# A nanobody interface with a DUF3710 domain-containing protein

The target is a DUF3710 domain-containing protein, possibly a single domain of it.

Target sequence: MLLTDASEPRALRLDIGAATAGAAPAVTVEAVDGDRSWTLTAPVLTVEEATELAAWLAGLAGDLTLGADEWAALTFTEPVLSLSGRRIPGGGVEVRVAVLGMRAPGAPPGDTTDVVVGLRLTDEDVRDAAVALAGEAARRS

Starting nanobody, numbered sequentially: QVQLVESGGGLVQAGGSLRLSCAASGFTGPIDETAWYRQAPGKEREWVAAISSANGKTKYADSVKGRFTISRDNAKNTVYLQMNSLKPEDTAVYYCYVLLHGGYWGQGTQVTVSA

Here is the predicted structure of the unmutated complex.
Amino acid sequence: MLLTDASEPRALRLDIGAATAGAAPAVTVEAVDGDRSWTLTAPVLTVEEATELAAWLAGLAGDLTLGADEWAALTFTEPVLSLSGRRIPGGGVEVRVAVLGMRAPGAPPGDTTDVVVGLRLTDEDVRDAAVALAGEAARRS
Amino acid sequence: QVQLVESGGGLVQAGGSLRLSCAASGFTGPIDETAWYRQAPGKEREWVAAISSANGKTKYADSVKGRFTISRDNAKNTVYLQMNSLKPEDTAVYYCYVLLHGGYWGQGTQVTVSA
């Protein structure tokens, strides 16, 4: 799944790796802010939680009952990844993604940082990302 | 090392056309998105256009829609910005931005549109 800001040079990538039997899959998260980037690879979502994330994103793009100041939150069993989202006045979605313990390229072992990426997204891009993530989760089921 | 080479800037009269190029090299794997940004003197950098490799979708800022066309040559890893019906307010340094694993900026190319 790739979330790209509508106008700022910011993005979030989330890819679901293969799971071992009975274990949560390795999930790779990449955050991009201009020419800066950070990565984390860890079992931060179950396949079921990835499916929930996809549905939550699709709901933000389609749920016109949320007010402009109304934030929806999504958290998981592992508190490494968390999201909040709202409808933007005039259309589109704002999503904030917090990821704990990310690493910049070339960072020494144990040199981690917590990253928050704010993204303004079109409804179409959110729906496309939700479909892509749902497909990744289904392939890992 | 990722390298972006921008070209095609210059001086042109209002109503004229320019074609900007952004050639990318020094990486492995697919480009996810290429975008053009511009910065006029005394203004913040603003987004102009983008093209996605995943679905080929193009997007434009309202100020350039209908006048500018972004396109990609897959064989050359090059993205173009065709700028038609240029106006003095299009005067800026134009930057290529490439998203792959990480984000990368070009050095910029000057576009000057005289009245």
């Amino acid at each position: 799944m790739l979330l790209t800001d509508a106008s700022e040079p910011r993005a979030l990538r989330l890819d679901i790796g293969a799971a071992t039997a009975g274990a949560a899959p390795a999930v790779t998260v990449e955050a991009v802010d201009g020419d800066r980037s950070w990565t984390l690879t860890a079992p931060v979502l179950t396949v079921e939680e990835a499916t929930e994330l996809a549905a939550w994103l699709a709901g933000l793009a389609g749920d016109l009952t949320l007010g402009a100041d109304e934030w929806a939150a999504l958290t998981f069993t592992e508190p490494v990844l968390s999201l909040s989202g709202r409808r933007i006045p005039g259309g589109g979605v704002e999503v904030r993604v917090a990821v704990l313990g990310m690493r910049a390229p070339g960072a020494p072992p144990g040199d981690t940082t917590d990253v928050v990426v704010g993204l303004r997204l079109t409804d179409e891009d959110v729906r496309d990302a939700a479909v892509a993530l749902a497909g990744e989760a289904a392939r890992r089921s | 090392q990722v390298q972006l080479v921008e070209s095609g800037g210059g001086l042109v009269q209002a109503g004229g056309s320019l074609r900007l190029s952004c050639a990318a090299s020094g990486f492995t794997g697919p480009i996810d998105e290429t975008a053009w940004y511009r910065q006029a003197p005394g203004k913040e950098r603003e987004w102009v256009a983008a093209i996605s490799s995943a679905n080929g979708k193009t997007k434009y800022a309202d100020s350039v829609k209908g006048r500018f066309t972004i396109s990609r040559d897959n064989a050359k890893n090059t993205v173009y910005l065709q700028m038609n019906s240029l106006k003095p307010e299009d005067t800026a340094v134009y930057y290529c931005y490439v998203l792959l694993h990480g984000g990368y900026w070009g050095q910029g190319t000057q576009v000057t549109v005289s009245a």

Every structure and binding outcome described here is computed rather than measured.

## CDR3 and its neighbouring loops

The mutant Lys57→Asn + Gly102→Met is predicted to be highly damaging. In the starting nanobody, CDR2's Lys57 forms salt bridges with target Glu124 and Asp125, and the backbone of CDR3's Gly102 hydrogen-bonds to target Glu30. The mutant has no reliable pose; lost charge or added bulk could be responsible.

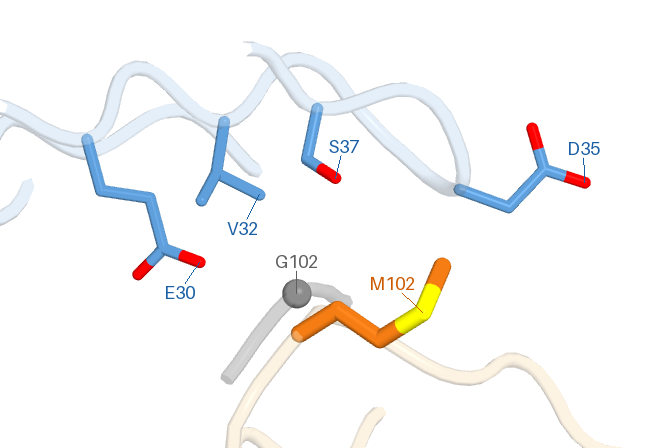
Gly102→Met overlaid on the earlier pose near target Glu30 and Val32, with the old side chain gray, the new one orange and target residues blue. The close-ups each come from a single predicted structure, whose polar contacts are dashed; only those that persist from model to model count as bonds in the text.

Asp32→Gly + Tyr97→Leu is expected to reduce affinity sharply. CDR1's Asp32 packs against target Leu2 and pairs with Arg13, while CDR3's Tyr97 rests on target Pro9 and Gly34, hydrogen-bonding to the latter's backbone. Neither new side chain can make these polar contacts, and the model finds no convincing complex.

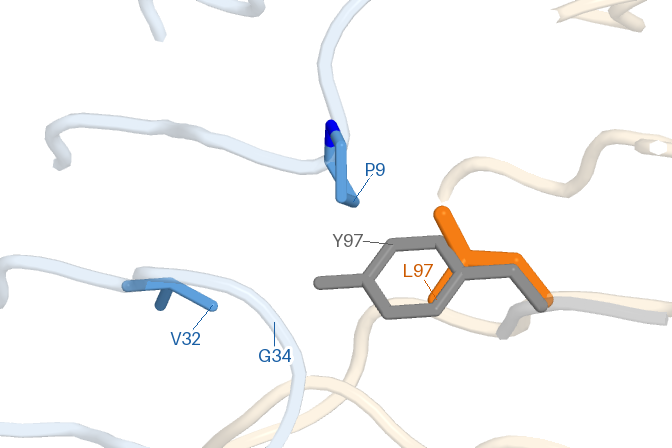
Tyr97→Leu overlaid on the earlier pose, with target Pro9, Val32 and Gly34.

With Asn55→Ser + Gly103→Lys, the nanobody is far less likely to bind, by the model. CDR2's Asn55 only grazes target Asp128, as CDR3's Gly103 does target Val32, Gly34 and Asp35. Such light contacts do not explain why the pose becomes uncertain, though lysine may lack room.

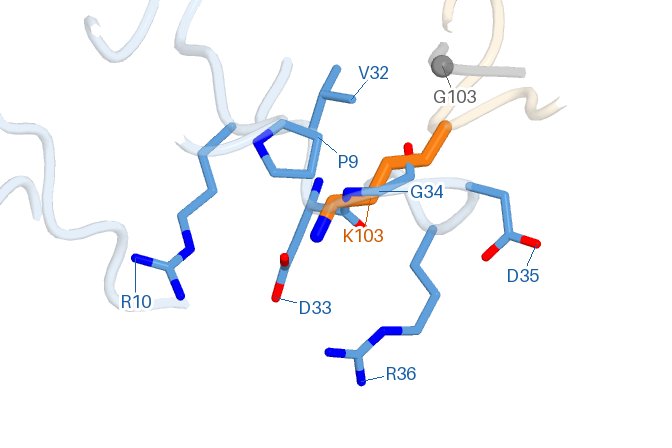
Gly103→Lys overlaid on the earlier pose, beside target Val32, Gly34 and Asp35.

Asp32→Phe + Gly103→Glu comes out far behind in the prediction. Phenylalanine cannot keep the salt bridge to target Arg13, and glutamate would put negative charge near target Asp35. Without a dependable pose, both explanations remain inferences.

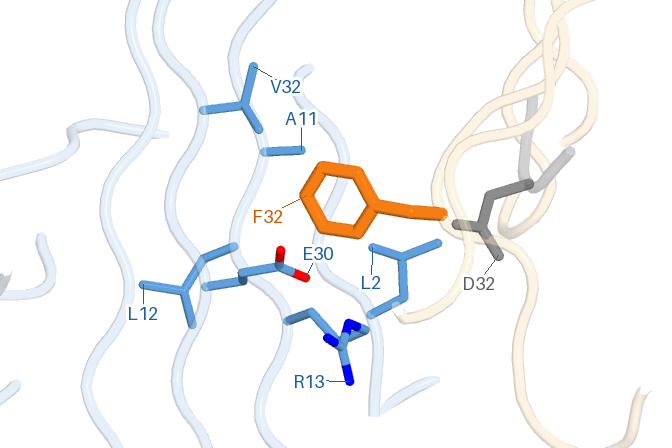
Asp32→Phe, with target Leu2, Ala11 and Arg13.

Tyr97→Phe + His101→Phe is predicted to destabilize the complex severely. Position 97 keeps its ring but loses the hydroxyl that presumably bonds to target Gly34. CDR3's His101 only brushes target Arg13 and Glu30, yet its replacement may also contribute to the lack of a settled pose.

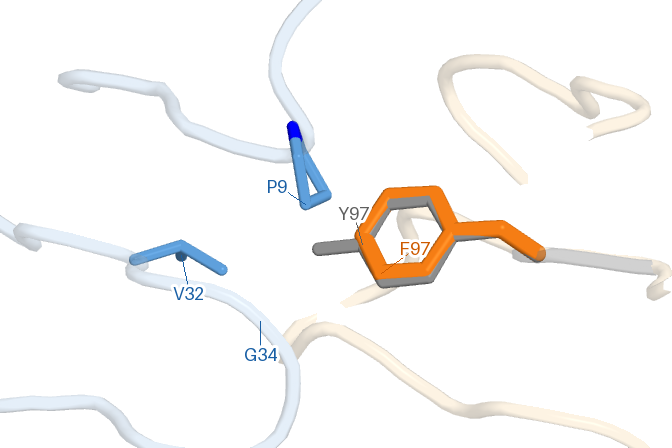
Tyr97→Phe overlaid on the earlier pose, with target Pro9 and Gly34.

A large loss of affinity is expected from Glu33→Val + Tyr97→Ile, which cannot be placed with confidence. CDR1's Glu33 scarcely reaches target Thr4, so the likelier cause is the loss of tyrosine's ring and hydroxyl beside target Pro9 and Gly34.

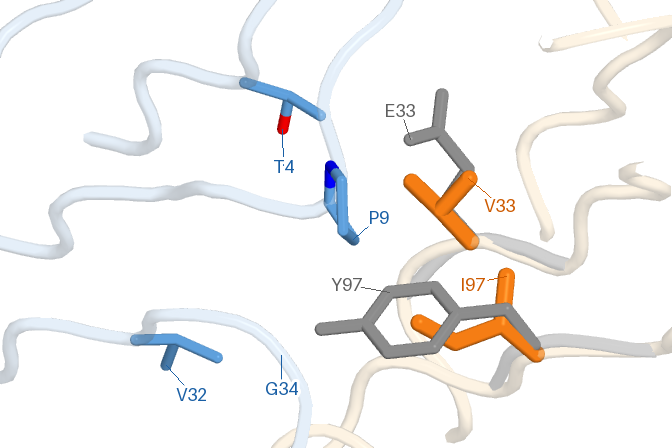
Tyr97→Ile + Glu33→Val overlaid on the earlier pose, with target Thr4, Pro9 and Gly34.

His101→Trp + Gly103→Asn falls far behind in the prediction. Both replacements enlarge CDR3 residues that had little contact with the target. Crowding or a change in loop shape might explain why no trustworthy pose emerges.

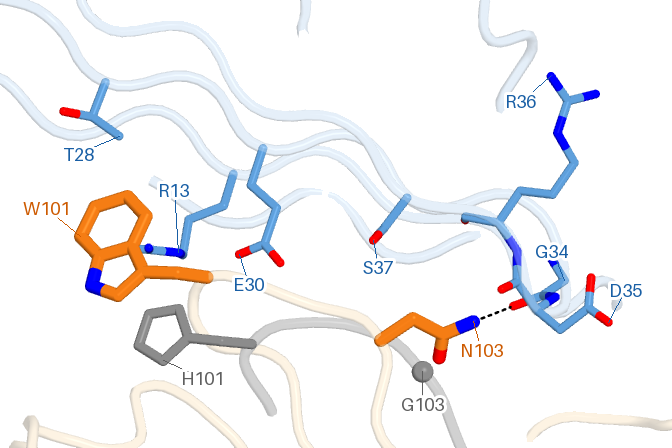
Gly103→Asn + His101→Trp, with target Arg13, Glu30, Gly34 and Asp35.

By the model, Lys59→Glu + Gly102→Asn makes binding much less likely and leaves the pose unresolved. Reversing the charge of CDR2's Lys59 would turn its salt bridge with target Asp125 into repulsion, while asparagine may disturb the backbone bond to target Glu30. The starting nanobody remains the working design.

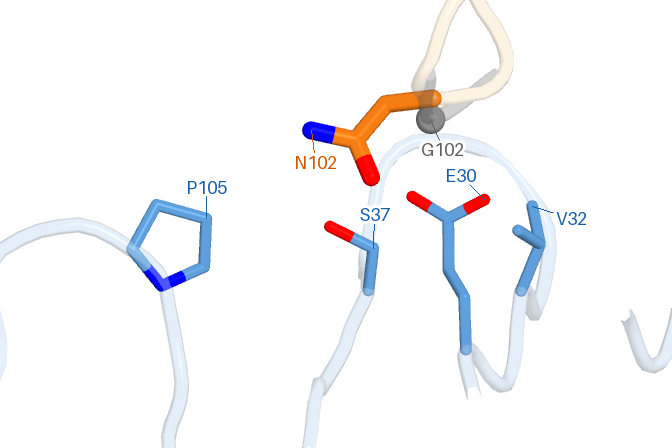
Gly102→Asn overlaid on the earlier pose, with target Glu30, Val32 and Ser37.

## The acidic helix and the strands facing CDR3

Lys57→Arg + His101→Pro is expected to enhance affinity. Arg57 keeps the salt bridges to Glu124 and Asp125 on the target's helix, adds one to Asp128, and packs against Glu124. Its broad guanidinium group plausibly suits this cluster of acids. Pro101 touches the target as lightly as histidine did, but could stiffen CDR3, so credit cannot be assigned. Both replacements enter the working design.

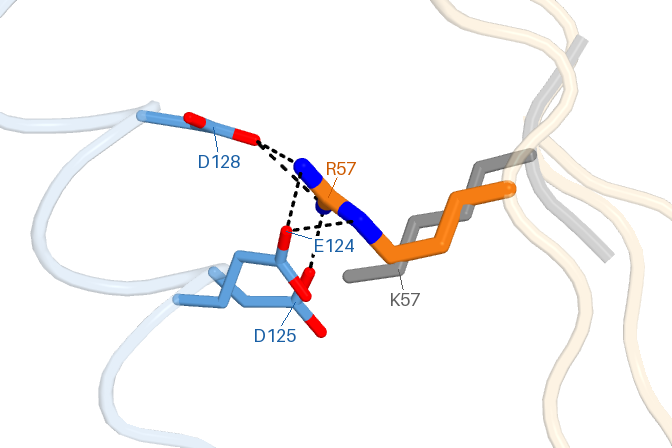
Lys57→Arg, with target Glu124, Asp125 and Asp128.

Asp32→Leu + Tyr97→Leu is predicted to be very damaging, and yields no credible pose. Leucines could offer hydrophobic packing against target Leu2 and Pro9, but neither the salt bridge to Arg13 nor the hydrogen bond to Gly34.

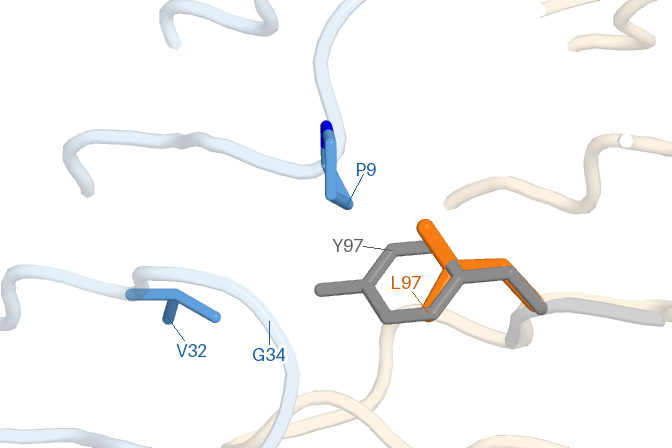
Tyr97→Leu overlaid on the earlier pose, near target Pro9, Val32 and Gly34.

The prediction puts Pro101→Ile + Gly103→Glu far behind the working design. No firm contact is directly removed, yet the pose becomes unreliable. As with the earlier replacements of Gly103, CDR3 may need glycine's small size or backbone freedom here.

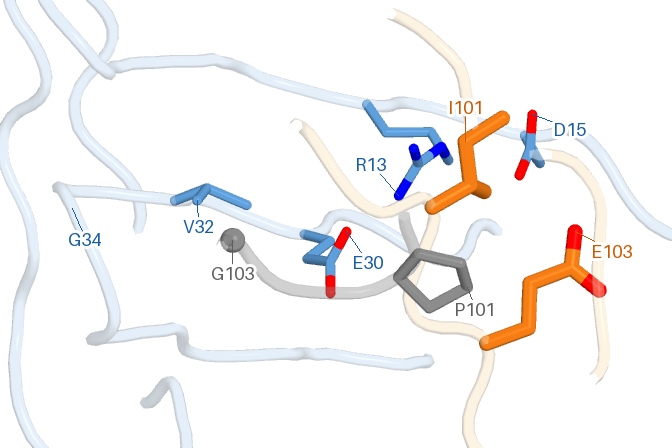
Pro101→Ile + Gly103→Glu overlaid on the earlier pose, with target Arg13, Glu30, Val32 and Gly34.

Leu99→Glu + Leu100→Phe is expected to reduce affinity greatly. In CDR3, Leu99 lies against target Leu2, Ala11 and Val32, and Leu100 hydrogen-bonds through its backbone to target Arg13. The mutant has no clear pose; burying a charge in that hydrophobic patch is a probable cost, and phenylalanine may add another.

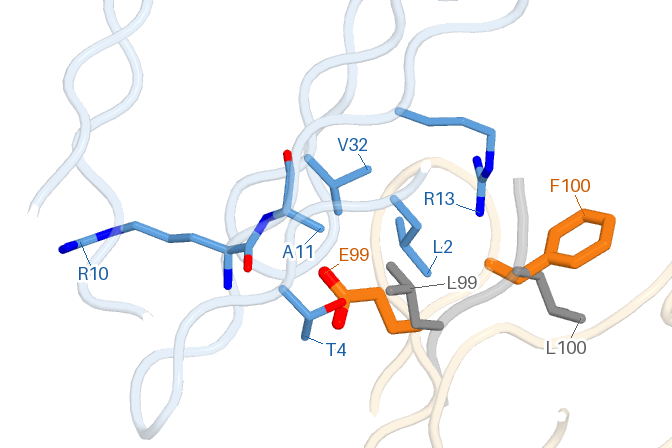
Leu99→Glu + Leu100→Phe overlaid on the earlier pose, with target Leu2, Ala11, Arg13 and Val32.

Arg57→Lys + Pro101→Ser is predicted to destabilize the complex markedly. The contacts do not explain this: Lys57 reaches the same target acids as arginine, and Ser101 grazes target Arg13 and Glu30 just as proline does.

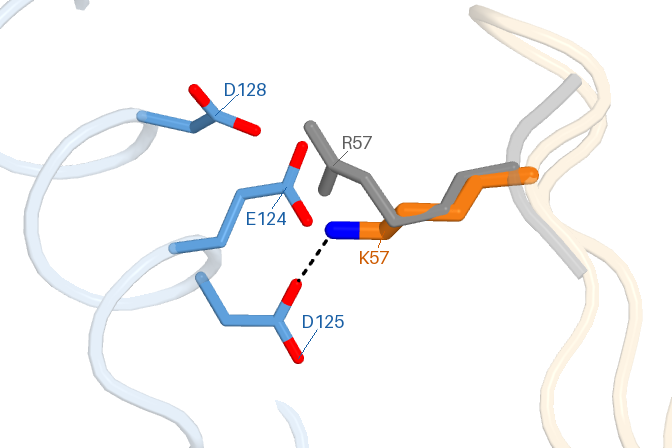
Arg57→Lys, with target Glu124, Asp125 and Asp128.

## CDR1 and the edges of the interface

Pro30→Ser + Pro101→Arg comes out ahead in the prediction. Position 30, in CDR1, has no persistent target contact either way. Arg101 goes beyond proline's glancing contact, packing against target Arg13 and forming a salt bridge with Asp15. That pairing may outweigh the repulsion between the two arginines, although Ser30 could also help indirectly. Both replacements are carried forward.

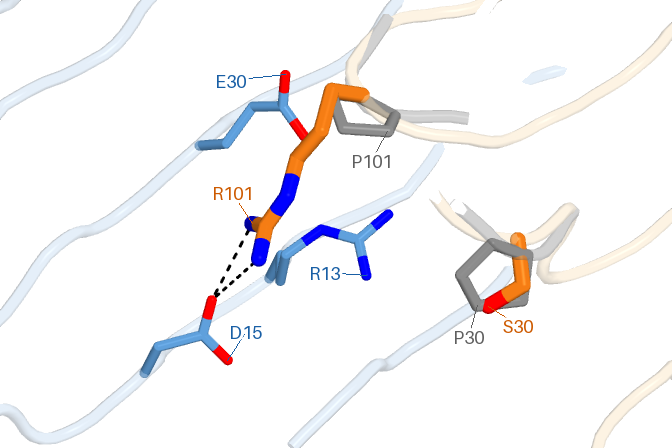
Pro101→Arg + Pro30→Ser, with target Arg13, Asp15 and Glu30.

Glu33→Lys + Ser52→Ile is predicted to be advantageous. Where glutamate scarcely met target Thr4, Lys33 packs against it and hydrogen-bonds to both Thr4 and the backbone of Asp5. Lysine's reach and ability to donate hydrogen bonds probably suit this strand. CDR2's Ile52 gains faint contact with target Thr4 and Asp125, where serine had nothing steady. The pair joins the working design with their shares of the gain unresolved.

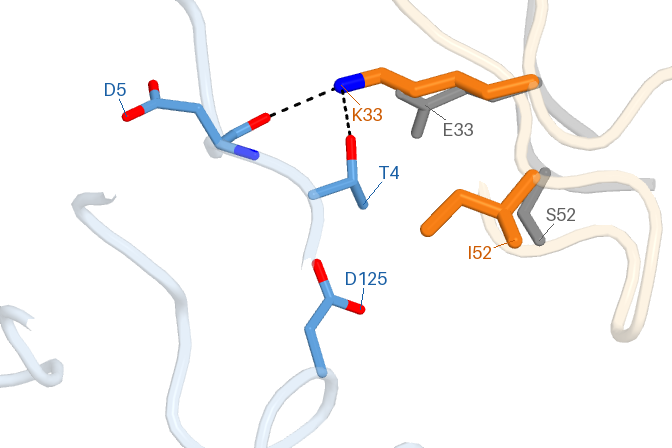
Glu33→Lys + Ser52→Ile, with target Thr4, Asp5 and Asp125.

Asn55→Arg + Gly103→Ser is much less likely to bind, by the model. Asn55 now hydrogen-bonds to target Asp128, and arginine substitutes packing and a salt bridge. Ser103 bonds to the backbone of target Gly34, but the nanobody's Tyr97 loses both its bond and its packing there. Meanwhile, framework Trp105 trades packing on target Asp35 for a hydrogen bond, and Ile52 packs against target Thr4. The new contacts apparently fail to compensate for disturbing Tyr97.

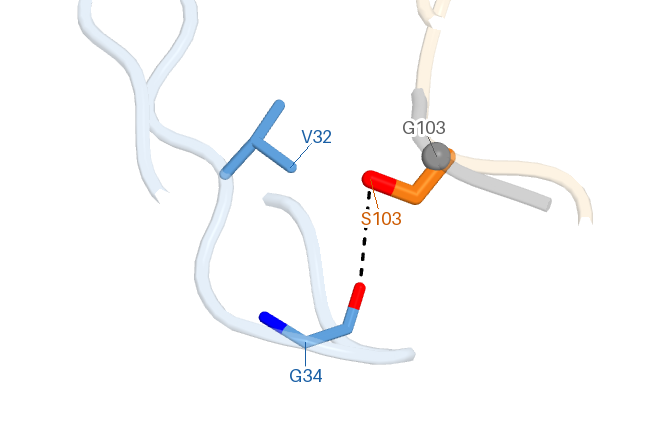
Gly103→Ser, with target Val32 and Gly34.

Arg57→Lys + Leu100→Tyr is expected to reduce affinity. In the working design, Arg57 pairs with target Asp125 and Asp128; lysine instead pairs with Glu124 and Asp128 and packs against Glu124. Tyr100 loses the backbone bond to target Arg13 and makes no lasting contact. Either change could account for the decline.

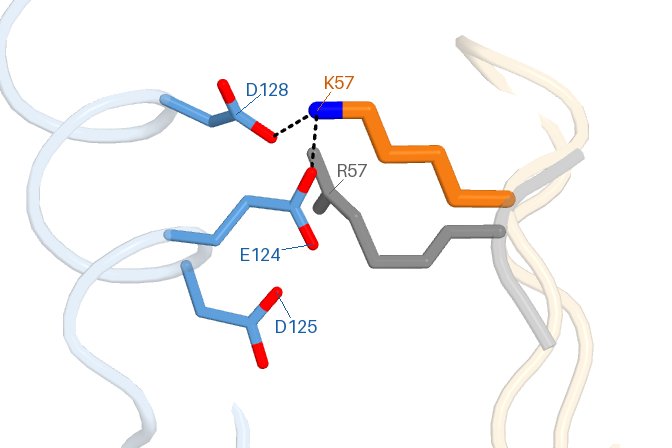
Arg57→Lys, beside target Glu124, Asp125 and Asp128.

Lys33→Trp + Leu100→Tyr is predicted to be severely damaging, leaving no secure pose. Tryptophan is unlikely to reproduce lysine's bonds to target Thr4 and Asp5, and tyrosine may again cost the bond to target Arg13.

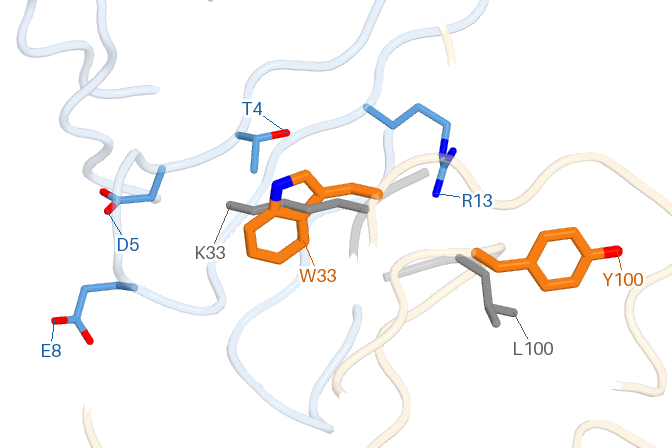
Lys33→Trp + Leu100→Tyr, with target Thr4, Asp5 and Arg13.

## The interface as a whole

The best design carries Pro30→Ser + Glu33→Lys + Ser52→Ile + Lys57→Arg + His101→Arg. It comes out far ahead of the starting nanobody in the prediction, with a confidently modelled interface.

Final sequence: QVQLVESGGGLVQAGGSLRLSCAASGFTGSIDKTAWYRQAPGKEREWVAAIISANGRTKYADSVKGRFTISRDNAKNTVYLQMNSLKPEDTAVYYCYVLLRGGYWGQGTQVTVSA

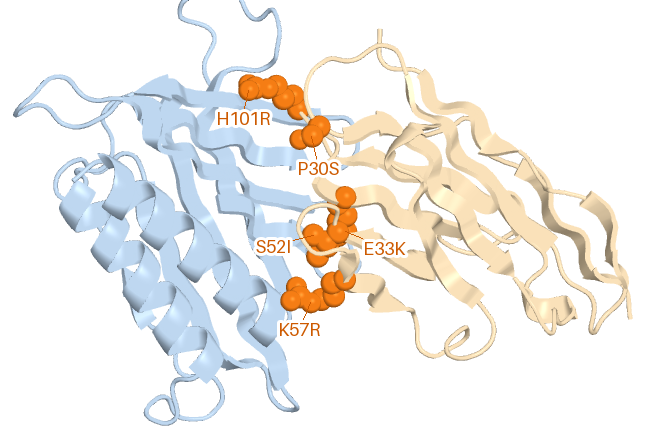
The final complex, with the target pale blue, the nanobody pale orange and side chains that differ from the start as orange spheres.

Because replacements come in pairs, preferences at single positions are inferences. At the centre, the predictions favor hydrophobic Leu99 against target Leu2, Ala11 and Val32, and Tyr97, with both ring and hydroxyl, against target Pro9 and Gly34. Framework Tyr37, Trp47 and Trp105, never varied, provide aromatic packing on target Ser7, Pro9 and Asp35. Leu100 and Gly102 supply backbone bonds to target Arg13 and Glu30.

Around this core, the predictions favor complementary polar groups: acidic Asp32 at target Arg13, the long donor Lys33 at target Thr4 and Asp5, and basic Arg57 and Lys59 with neutral Asn55 along the acidic helix. Arg101 is also favored, although its bridge to target Asp15 is not among the final model's main contacts.

The predictions argue against giving Gly102 or Gly103 a side chain, replacing Tyr97, removing the charge of Asp32, placing an acid at 59 or 99, and putting an aromatic ring at 100.